A glutamate in a loop of mouse calmodulin-like protein 4 lies within reach of both helices of a 69-residue minibinder. Around it, this target offers a mixture of hydrophobic patches and charged side chains, many of them acidic.

Target sequence: MAKFLSQDQINEYKECFSLYDKQQRGKIKATDLLVSMRCLGASPTPGEVQRHLQTHGIDKNGELDFSTFLTIMHMQIKQEDPKKEILLAMLMADKEKKGYIMASELRSKLMKLGEKLTHKEVDDLFKEAGIEPNGQVKYDTFIQRITIPVRDY

Starting binder sequence: MKKKAKRLKKRLKRRKRIVLIRSTFMYFILSKKIEENGDDDEELKEELEEYMEDTREAIKALKKLIKKV

Co-folded model of the target and the binder:
Amino acid sequence: MAKFLSQDQINEYKECFSLYDKQQRGKIKATDLLVSMRCLGASPTPGEVQRHLQTHGIDKNGELDFSTFLTIMHMQIKQEDPKKEILLAMLMADKEKKGYIMASELRSKLMKLGEKLTHKEVDDLFKEAGIEPNGQVKYDTFIQRITIPVRDY
Amino acid sequence: MKKKAKRLKKRLKRRKRIVLIRSTFMYFILSKKIEENGDDDEELKEELEEYMEDTREAIKALKKLIKKV
């Protein structure tokens, strides 16, 4: 487990876990598992969370410690494929199957749908992903760039 | 300047961005499926609403972490 997680990743997970460990007893409620996993970028369904709890013998009124939380996060991330998820969405938007969508269309969807990103948030994303404001966004390039770890320099 | 805290803050901000992006694409996918199934797919509508509520909770939590660091 720790072999595949950097100290930075462990610290990130611990900070999120600590938000829900209100009594500082090293445990969080089972009812907080789904949202704490979503905070760290996992996308479990309620059914997947229930299976994780069942696997570890935790009922809905139970609690789990940080070690169990790390194990569940590892298993969930290992089974997820966010690359396929984003690709599906972009293919649904690219009806002509050109292999790209226009940056203006991506901006519009990000700003109009879901939580609706601000202009600044989209600008920051485009800068990080190397997207020209009036250019084309190729699916594999976009997905690769948004999954690249942030460098501290 | 604390290098460790600065790196954690950067990772949390990137995490928030990823959550926002995935939620937007998932919203698009689910909305299109609801449209394809007509007006009566209450199960998919509930799934979309639950997904968005969970997303808002996660964003709120991430904002707290970023401010704390």

Every structure and effect on binding described here comes from a prediction model's assessment of the interface, and none is measured. Each mutant is built on the current lead, initially the starting binder, and compared with it. Mutations are always in the binder.

## Mutant 1

What happens with methionine in place of Arg17 and aspartate in place of Lys32?

Result: The prediction is essentially unchanged, and neither mutation is kept. In the first helix, Met17 loses the salt bridge to the target's Glu128 but still rests against Leu125, while Asp32 retains contact with target Met92. That salt bridge appears dispensable here.

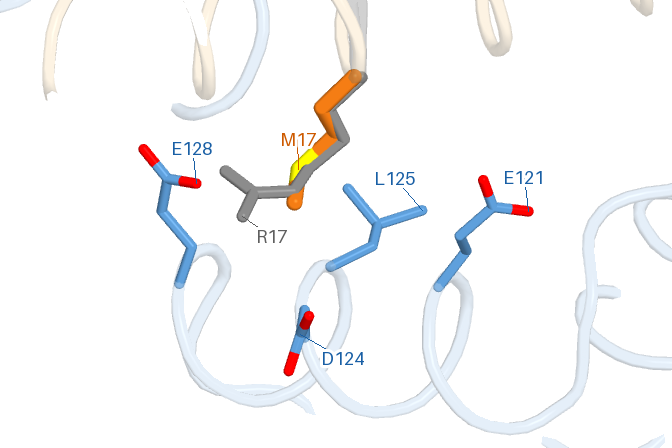
Methionine (new, orange) in place of Arg17 (old, gray), with target Leu125 and Glu128 (blue). Here and below, any dashes link polar atoms that lie close in one sampled model; the text follows the consensus of the predictions, so the two can differ.

## Mutant 2

How does the binder fare with alanine in place of Phe28 and leucine in place of Ala61?

Result: It ranks worse, with no reliable placement on the target. The Phe28 ring lies against target Ala89, Met92, Ala93, Lys109 and Leu113, a surface alanine probably cannot cover. Leucine might also crowd target Cys39, which Ala61 touches from the second helix.

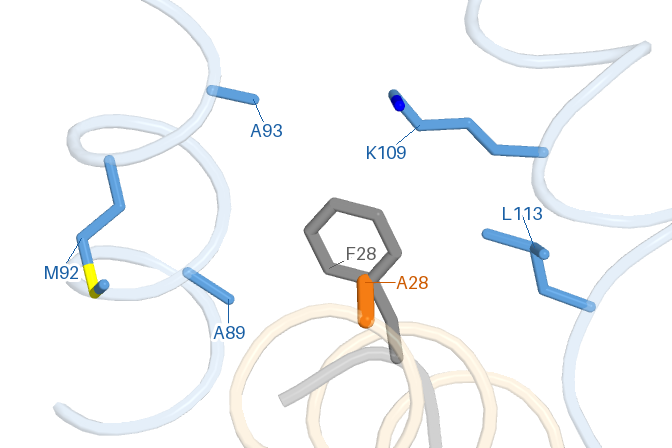
Alanine in place of Phe28, with target Met92, Lys109 and Leu113.

## Mutant 3

What follows from histidine in place of Arg15 and alanine in place of Leu65?

Result: The pair is disfavored by the calculation, and its bound arrangement is uncertain. Arg15 forms a salt bridge with target Glu12 and hydrogen-bonds to the Leu40 backbone, while Leu65 covers target Glu15, Cys16 and Leu19. Shortening either side chain could be responsible.

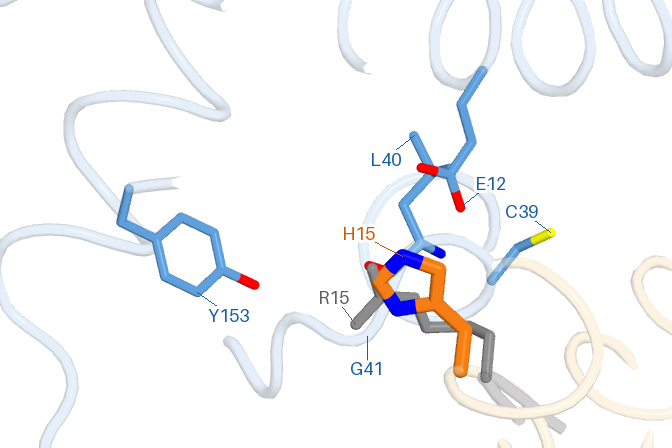
Histidine in place of Arg15, with target Glu12 and Leu40.

## Mutant 4

What is the effect of arginine in place of Ile21 and methionine in place of Arg56?

Result: This is a predicted loss, without a dependable structure. A charge at position 21 may suit the target's hydrophobic Leu125 poorly, and methionine cannot reproduce the salt bridge from Arg56 to the target's loop glutamate, Glu115.

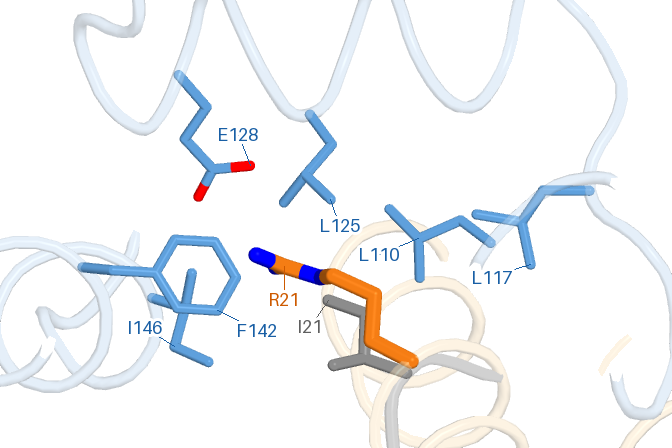
Arginine in place of Ile21, overlaid on the current lead's pose, with target Leu110 and Leu125.

## Mutant 5

Where do glycine in place of Arg14 and asparagine in place of Arg15 leave the design?

Result: It comes out about level in the prediction, so the current lead stays. Salt bridges from these positions to target Glu128 and Glu12 disappear, and Gly14 only grazes target Val150. Asn15, however, hydrogen-bonds to the target's Cys39 backbone and lies against Leu40 and Gly41, which may compensate.

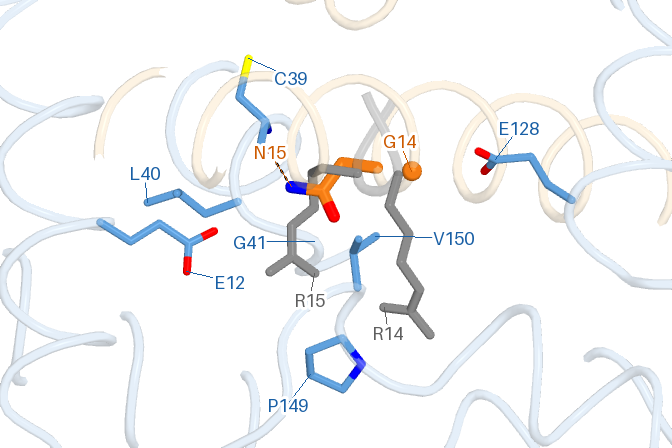
Glycine and asparagine in place of Arg14 and Arg15, with target Glu12, Cys39 and Glu128.

## Mutant 6

What about asparagine in place of Leu20 and serine in place of Tyr51?

Result: The mutant comes out behind in the prediction and cannot be placed with confidence. In the starting binder, Leu20 meets target Glu115 and Leu117, and Tyr51 leans on target Arg38. The short polar replacements plausibly supply too little packing surface.

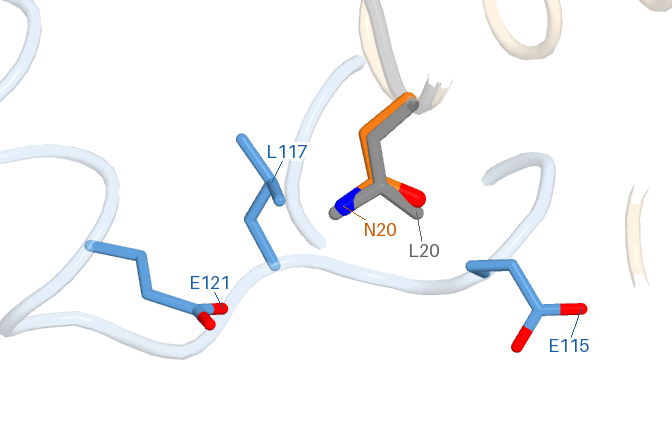
Asparagine in place of Leu20, with target Glu115 and Leu117.

## Mutant 7

How does the prediction respond to histidine in place of Arg11 and arginine in place of Lys16?

Result: It hardly moves, and the pair is not adopted. His11 gives up the salt bridge to target Glu12, and Arg16 finds no consistent partner. The binder's Arg15 also pairs with that glutamate, perhaps making Arg11 redundant.

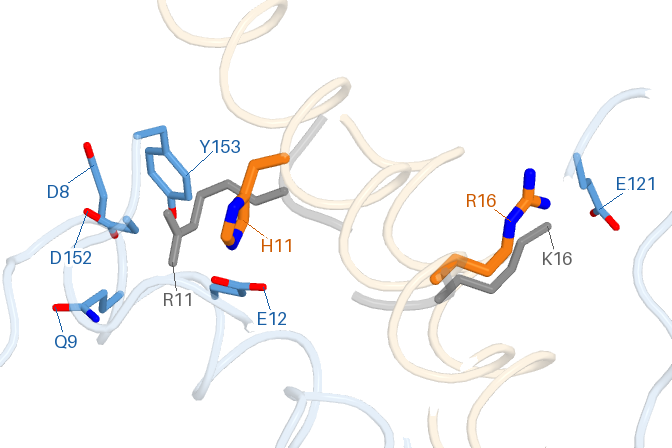
Histidine and arginine in place of Arg11 and Lys16, with target Glu12 and Glu121.

## Mutant 8

What comes of glutamate in place of Phe28 and threonine in place of Ala58?

Result: The pair is favored by the calculation and becomes the current lead. Glu28 leaves target Ala89, Met92 and Ala93 but stays against Lys109 and Leu113, adding a salt bridge to the lysine. Thr58 keeps contact with target Arg38 and loses Cys39. Elsewhere, binder Ile21 gains hydrophobic packing, and Arg22 gains a hydrogen bond to target Ser43. Charge pairing may outweigh the lost ring, though neither mutation is tested alone.

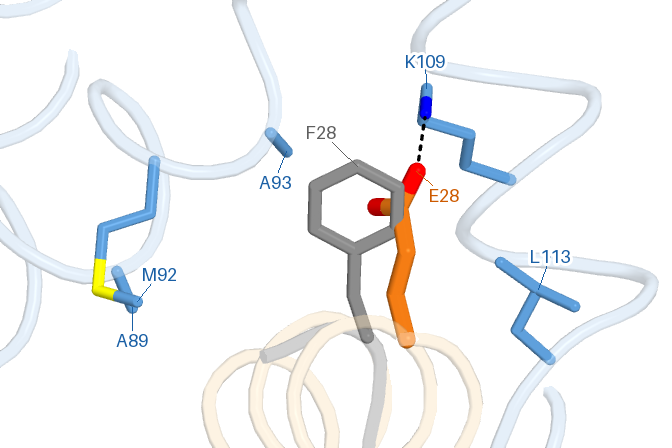
Glutamate in place of Phe28, with target Lys109 and Leu113.

## Mutant 9

What happens with glutamine in place of Arg22 and aspartate in place of Glu57?

Result: A large predicted loss follows, leaving no trustworthy complex. Arg22 hydrogen-bonds to target Ser43 and lies along Ile86, while Glu57 touches target Val35. Both replacements are shorter, and glutamine lacks the positive charge, so reach or charge may matter.

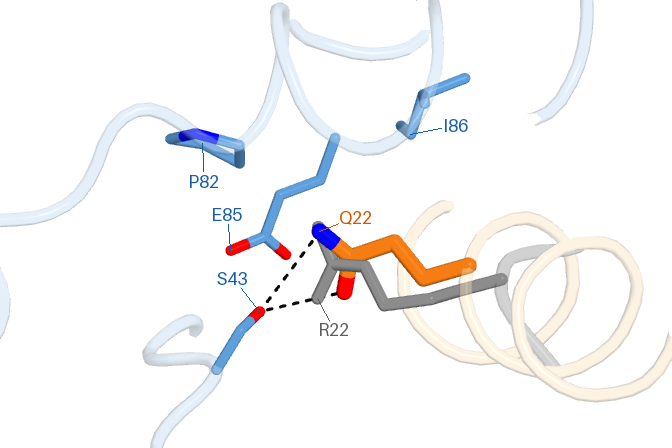
Glutamine in place of Arg22, with target Ser43, Glu85 and Ile86.

## Mutant 10

How do leucine in place of Arg17 and lysine in place of Arg22 fare?

Result: Together they rank worse. Lys22 preserves contacts with target Ser43 and Ile86 and pairs with Glu85, but Leu17 cannot pair with target Glu128. Binder Ser23 and Thr24 also lose their hydrogen bonds to the target backbone at Glu115 and Leu113, suggesting a looser fit along that loop.

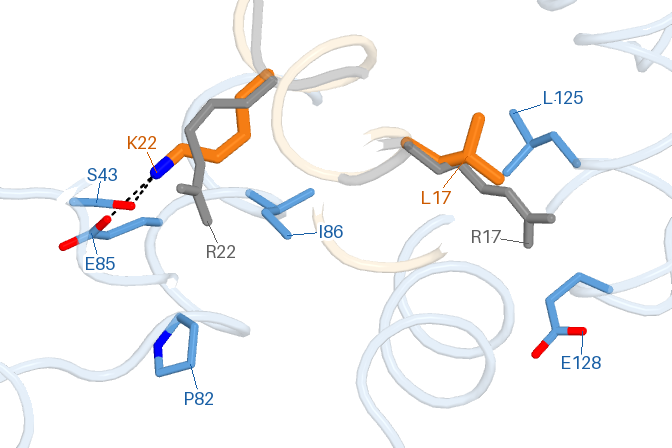
Leucine and lysine in place of Arg17 and Arg22, with target Ser43, Glu85 and Glu128.

## Mutant 11

What is the outcome with phenylalanine in place of Arg15 and tryptophan in place of Glu57?

Result: The calculation strongly disfavors them and settles on no credible pose. Phenylalanine's side chain can neither pair with target Glu12 nor hydrogen-bond to the nearby backbone. Tryptophan may additionally be too bulky beside target Val35.

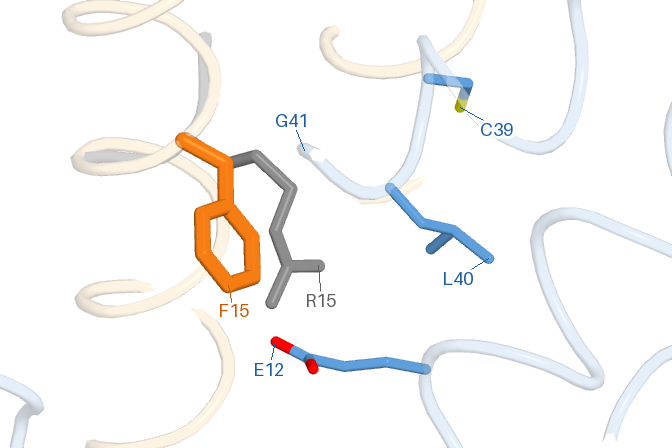
Phenylalanine in place of Arg15, with target Glu12, Leu40 and Gly41.

## Mutant 12

What follows from asparagine in place of Arg22 and leucine in place of Asp54?

Result: This mutant comes out behind in the prediction. Leu54 settles against target Leu34, Val35 and Arg38, which the aspartate only skims. Asn22, however, loses target Ser43 and scarcely reaches Ile86, and binder Ser23 and Thr24 lose their bonds to the loop. The added packing apparently cannot offset these losses.

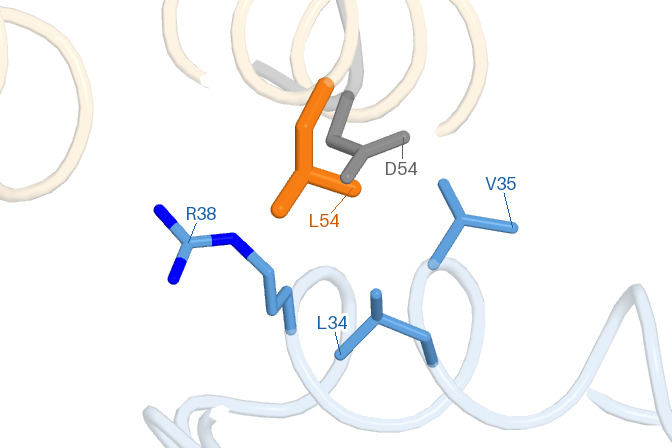
Leucine in place of Asp54, with target Leu34, Val35 and Arg38.

## Mutant 13

What about glutamate in place of Phe25 and arginine in place of Met52?

Result: The design ranks far worse, and its position on the target is unresolved. Phe25 sits among target Ala89, Met90 and Leu106, where burying a carboxylate would probably be costly. Replacing Met52 may also disturb packing against target Gly114 and Glu115.

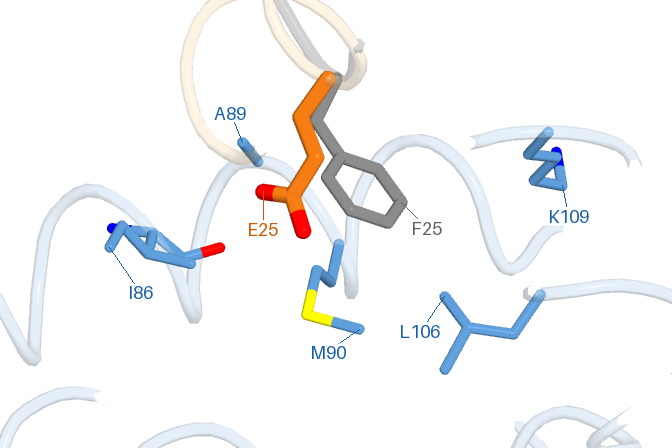
Glutamate in place of Phe25, overlaid on the current lead's pose, with target Ala89, Met90 and Leu106.

## Mutant 14

Where do methionine in place of Arg17 and glutamate in place of Asp54 leave the binder?

Result: They bring a predicted loss. Glu54 gains a salt bridge to target Arg38, while Met17 trades its bridge to target Glu128 for broader packing. Since Met17 is tolerated in mutant 1, the cause may lie in Glu54 or the changed background. Binder Ser23 and Thr24 again lose their bonds to the loop.

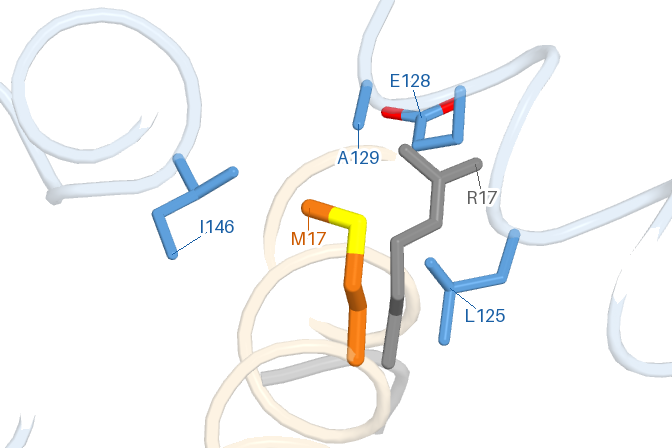
Methionine in place of Arg17, with target Leu125, Glu128 and Ile146.

## Mutant 15

What is the effect of leucine in place of Ile18 and isoleucine in place of Leu20?

Result: The mutant comes out ahead in the prediction and becomes the current lead. Where Ile18 only brushes the target, Leu18 rests on its Ile146 and Thr147. Ile20 keeps target Glu115 and Leu117 and adds Lys116. Both mutations merely move a side-chain branch, which points to a better match of shape at one or both positions.

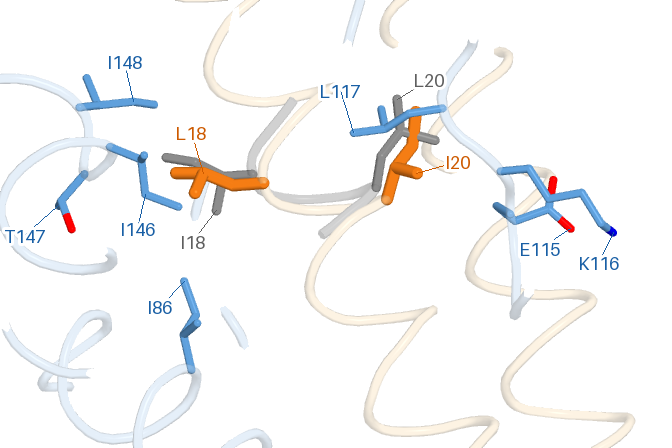
Leucine and isoleucine in place of Ile18 and Leu20, with target Lys116, Ile146 and Thr147.

## Mutant 16

How does the design fare with threonine in place of Ile29 and histidine in place of Arg56?

Result: It falls far behind in the prediction. Thr29 still touches target Met92 but exchanges packing on Ala89 for a backbone hydrogen bond. His56 offers target Glu115 a hydrogen bond instead of packing and a salt bridge, and binder Ser23 loses its bond to that residue's backbone. The new polar contacts seem poor substitutes.

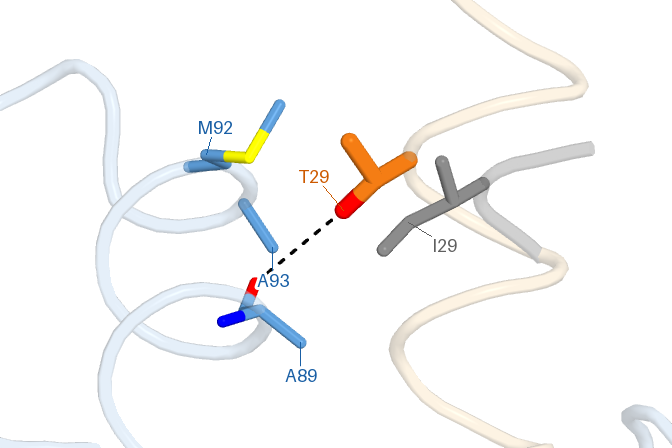
Threonine in place of Ile29, with target Ala89 and Met92.

## Mutant 17

What comes of tyrosine in place of Arg15 and isoleucine in place of Arg17?

Result: The calculation disfavors the pair. Tyr15 stays against target Leu40 and Gly41 but loses the Glu12 salt bridge and the Cys39 backbone bond. Ile17 keeps target Leu125 and adds Ile146, yet neither it nor binder Arg14 now pairs with target Glu128. Packing alone probably does not replace these polar interactions.

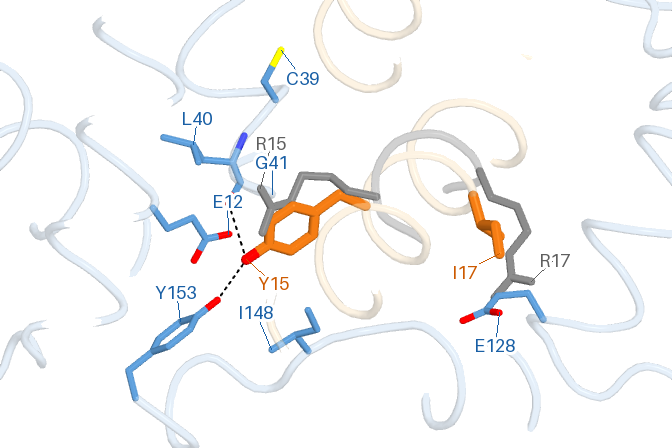
Tyrosine and isoleucine in place of Arg15 and Arg17, with target Glu12, Cys39 and Glu128.

## Mutant 18

What happens with lysine in place of Leu8 and arginine in place of Lys68?

Result: This is a predicted gain, and both mutations are kept. Lys8 still lies against target Glu12 and takes over the salt bridge to target Glu15, which Arg68 now hardly reaches. Binder Arg22 also gains a bond to the target's Pro82 backbone. Lysine plausibly suits this acidic helix better than leucine, although its contribution is not isolated.

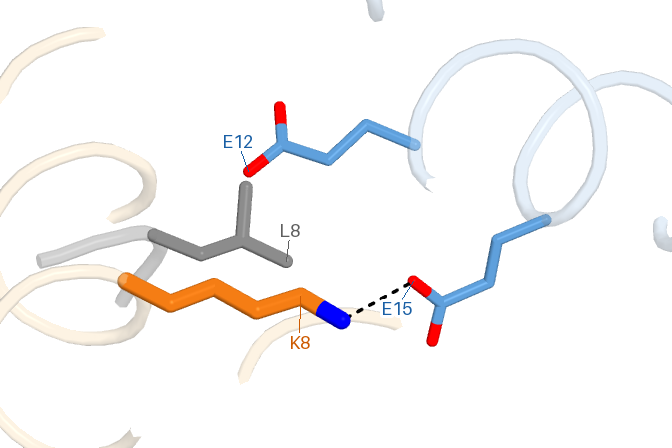
Lysine in place of Leu8, with target Glu12 and Glu15.

## The resulting design

Mutant 18 is the best design overall and ranks far better than the start, with a confidently predicted interface. It carries Lys8, Leu18, Ile20, Glu28, Thr58 and Arg68.

Final binder sequence: MKKKAKRKKKRLKRRKRLVIIRSTFMYEILSKKIEENGDDDEELKEELEEYMEDTRETIKALKKLIKRV

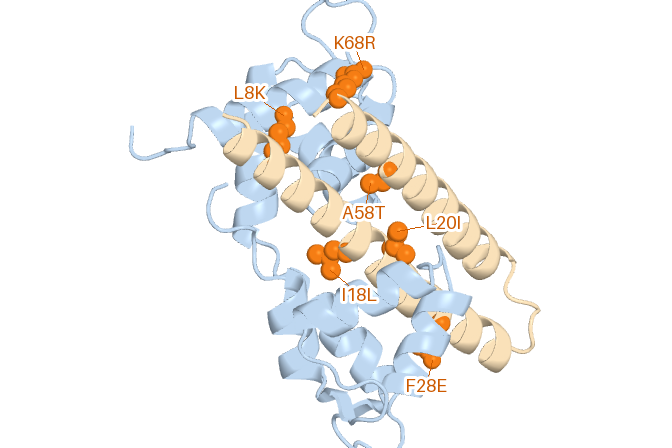
The final complex, with the target pale blue, the binder pale orange and side chains that differ from the start as orange spheres.

Because the mutations come in pairs, preferences at single positions are inferences. The predictions favor a first helix that carries most of the interface on a hydrophobic core: Leu18 and Ile21 toward target Ile146 and Leu125, Ile20 toward target Leu117, and Phe25 and Ile29 around target Ala89.

Around that core, they favor complementary charges: Lys8 near target Glu15, Glu28 beside target Lys109, and Arg56 reaching from the second helix to target Glu115. Position 22 does best with arginine, spanning target Ser43 and Glu85. Position 15 appears to need a side chain that hydrogen-bonds to the target backbone near Cys39, as arginine and asparagine do.

The predictions tolerate some losses of charge at binder positions 11, 14 and 17. They weigh against designs with charged or polar residues in the hydrophobic core, aromatic rings at position 15, or changes that pull binder Ser23 and Thr24 away from the backbone of the target's Glu115 loop.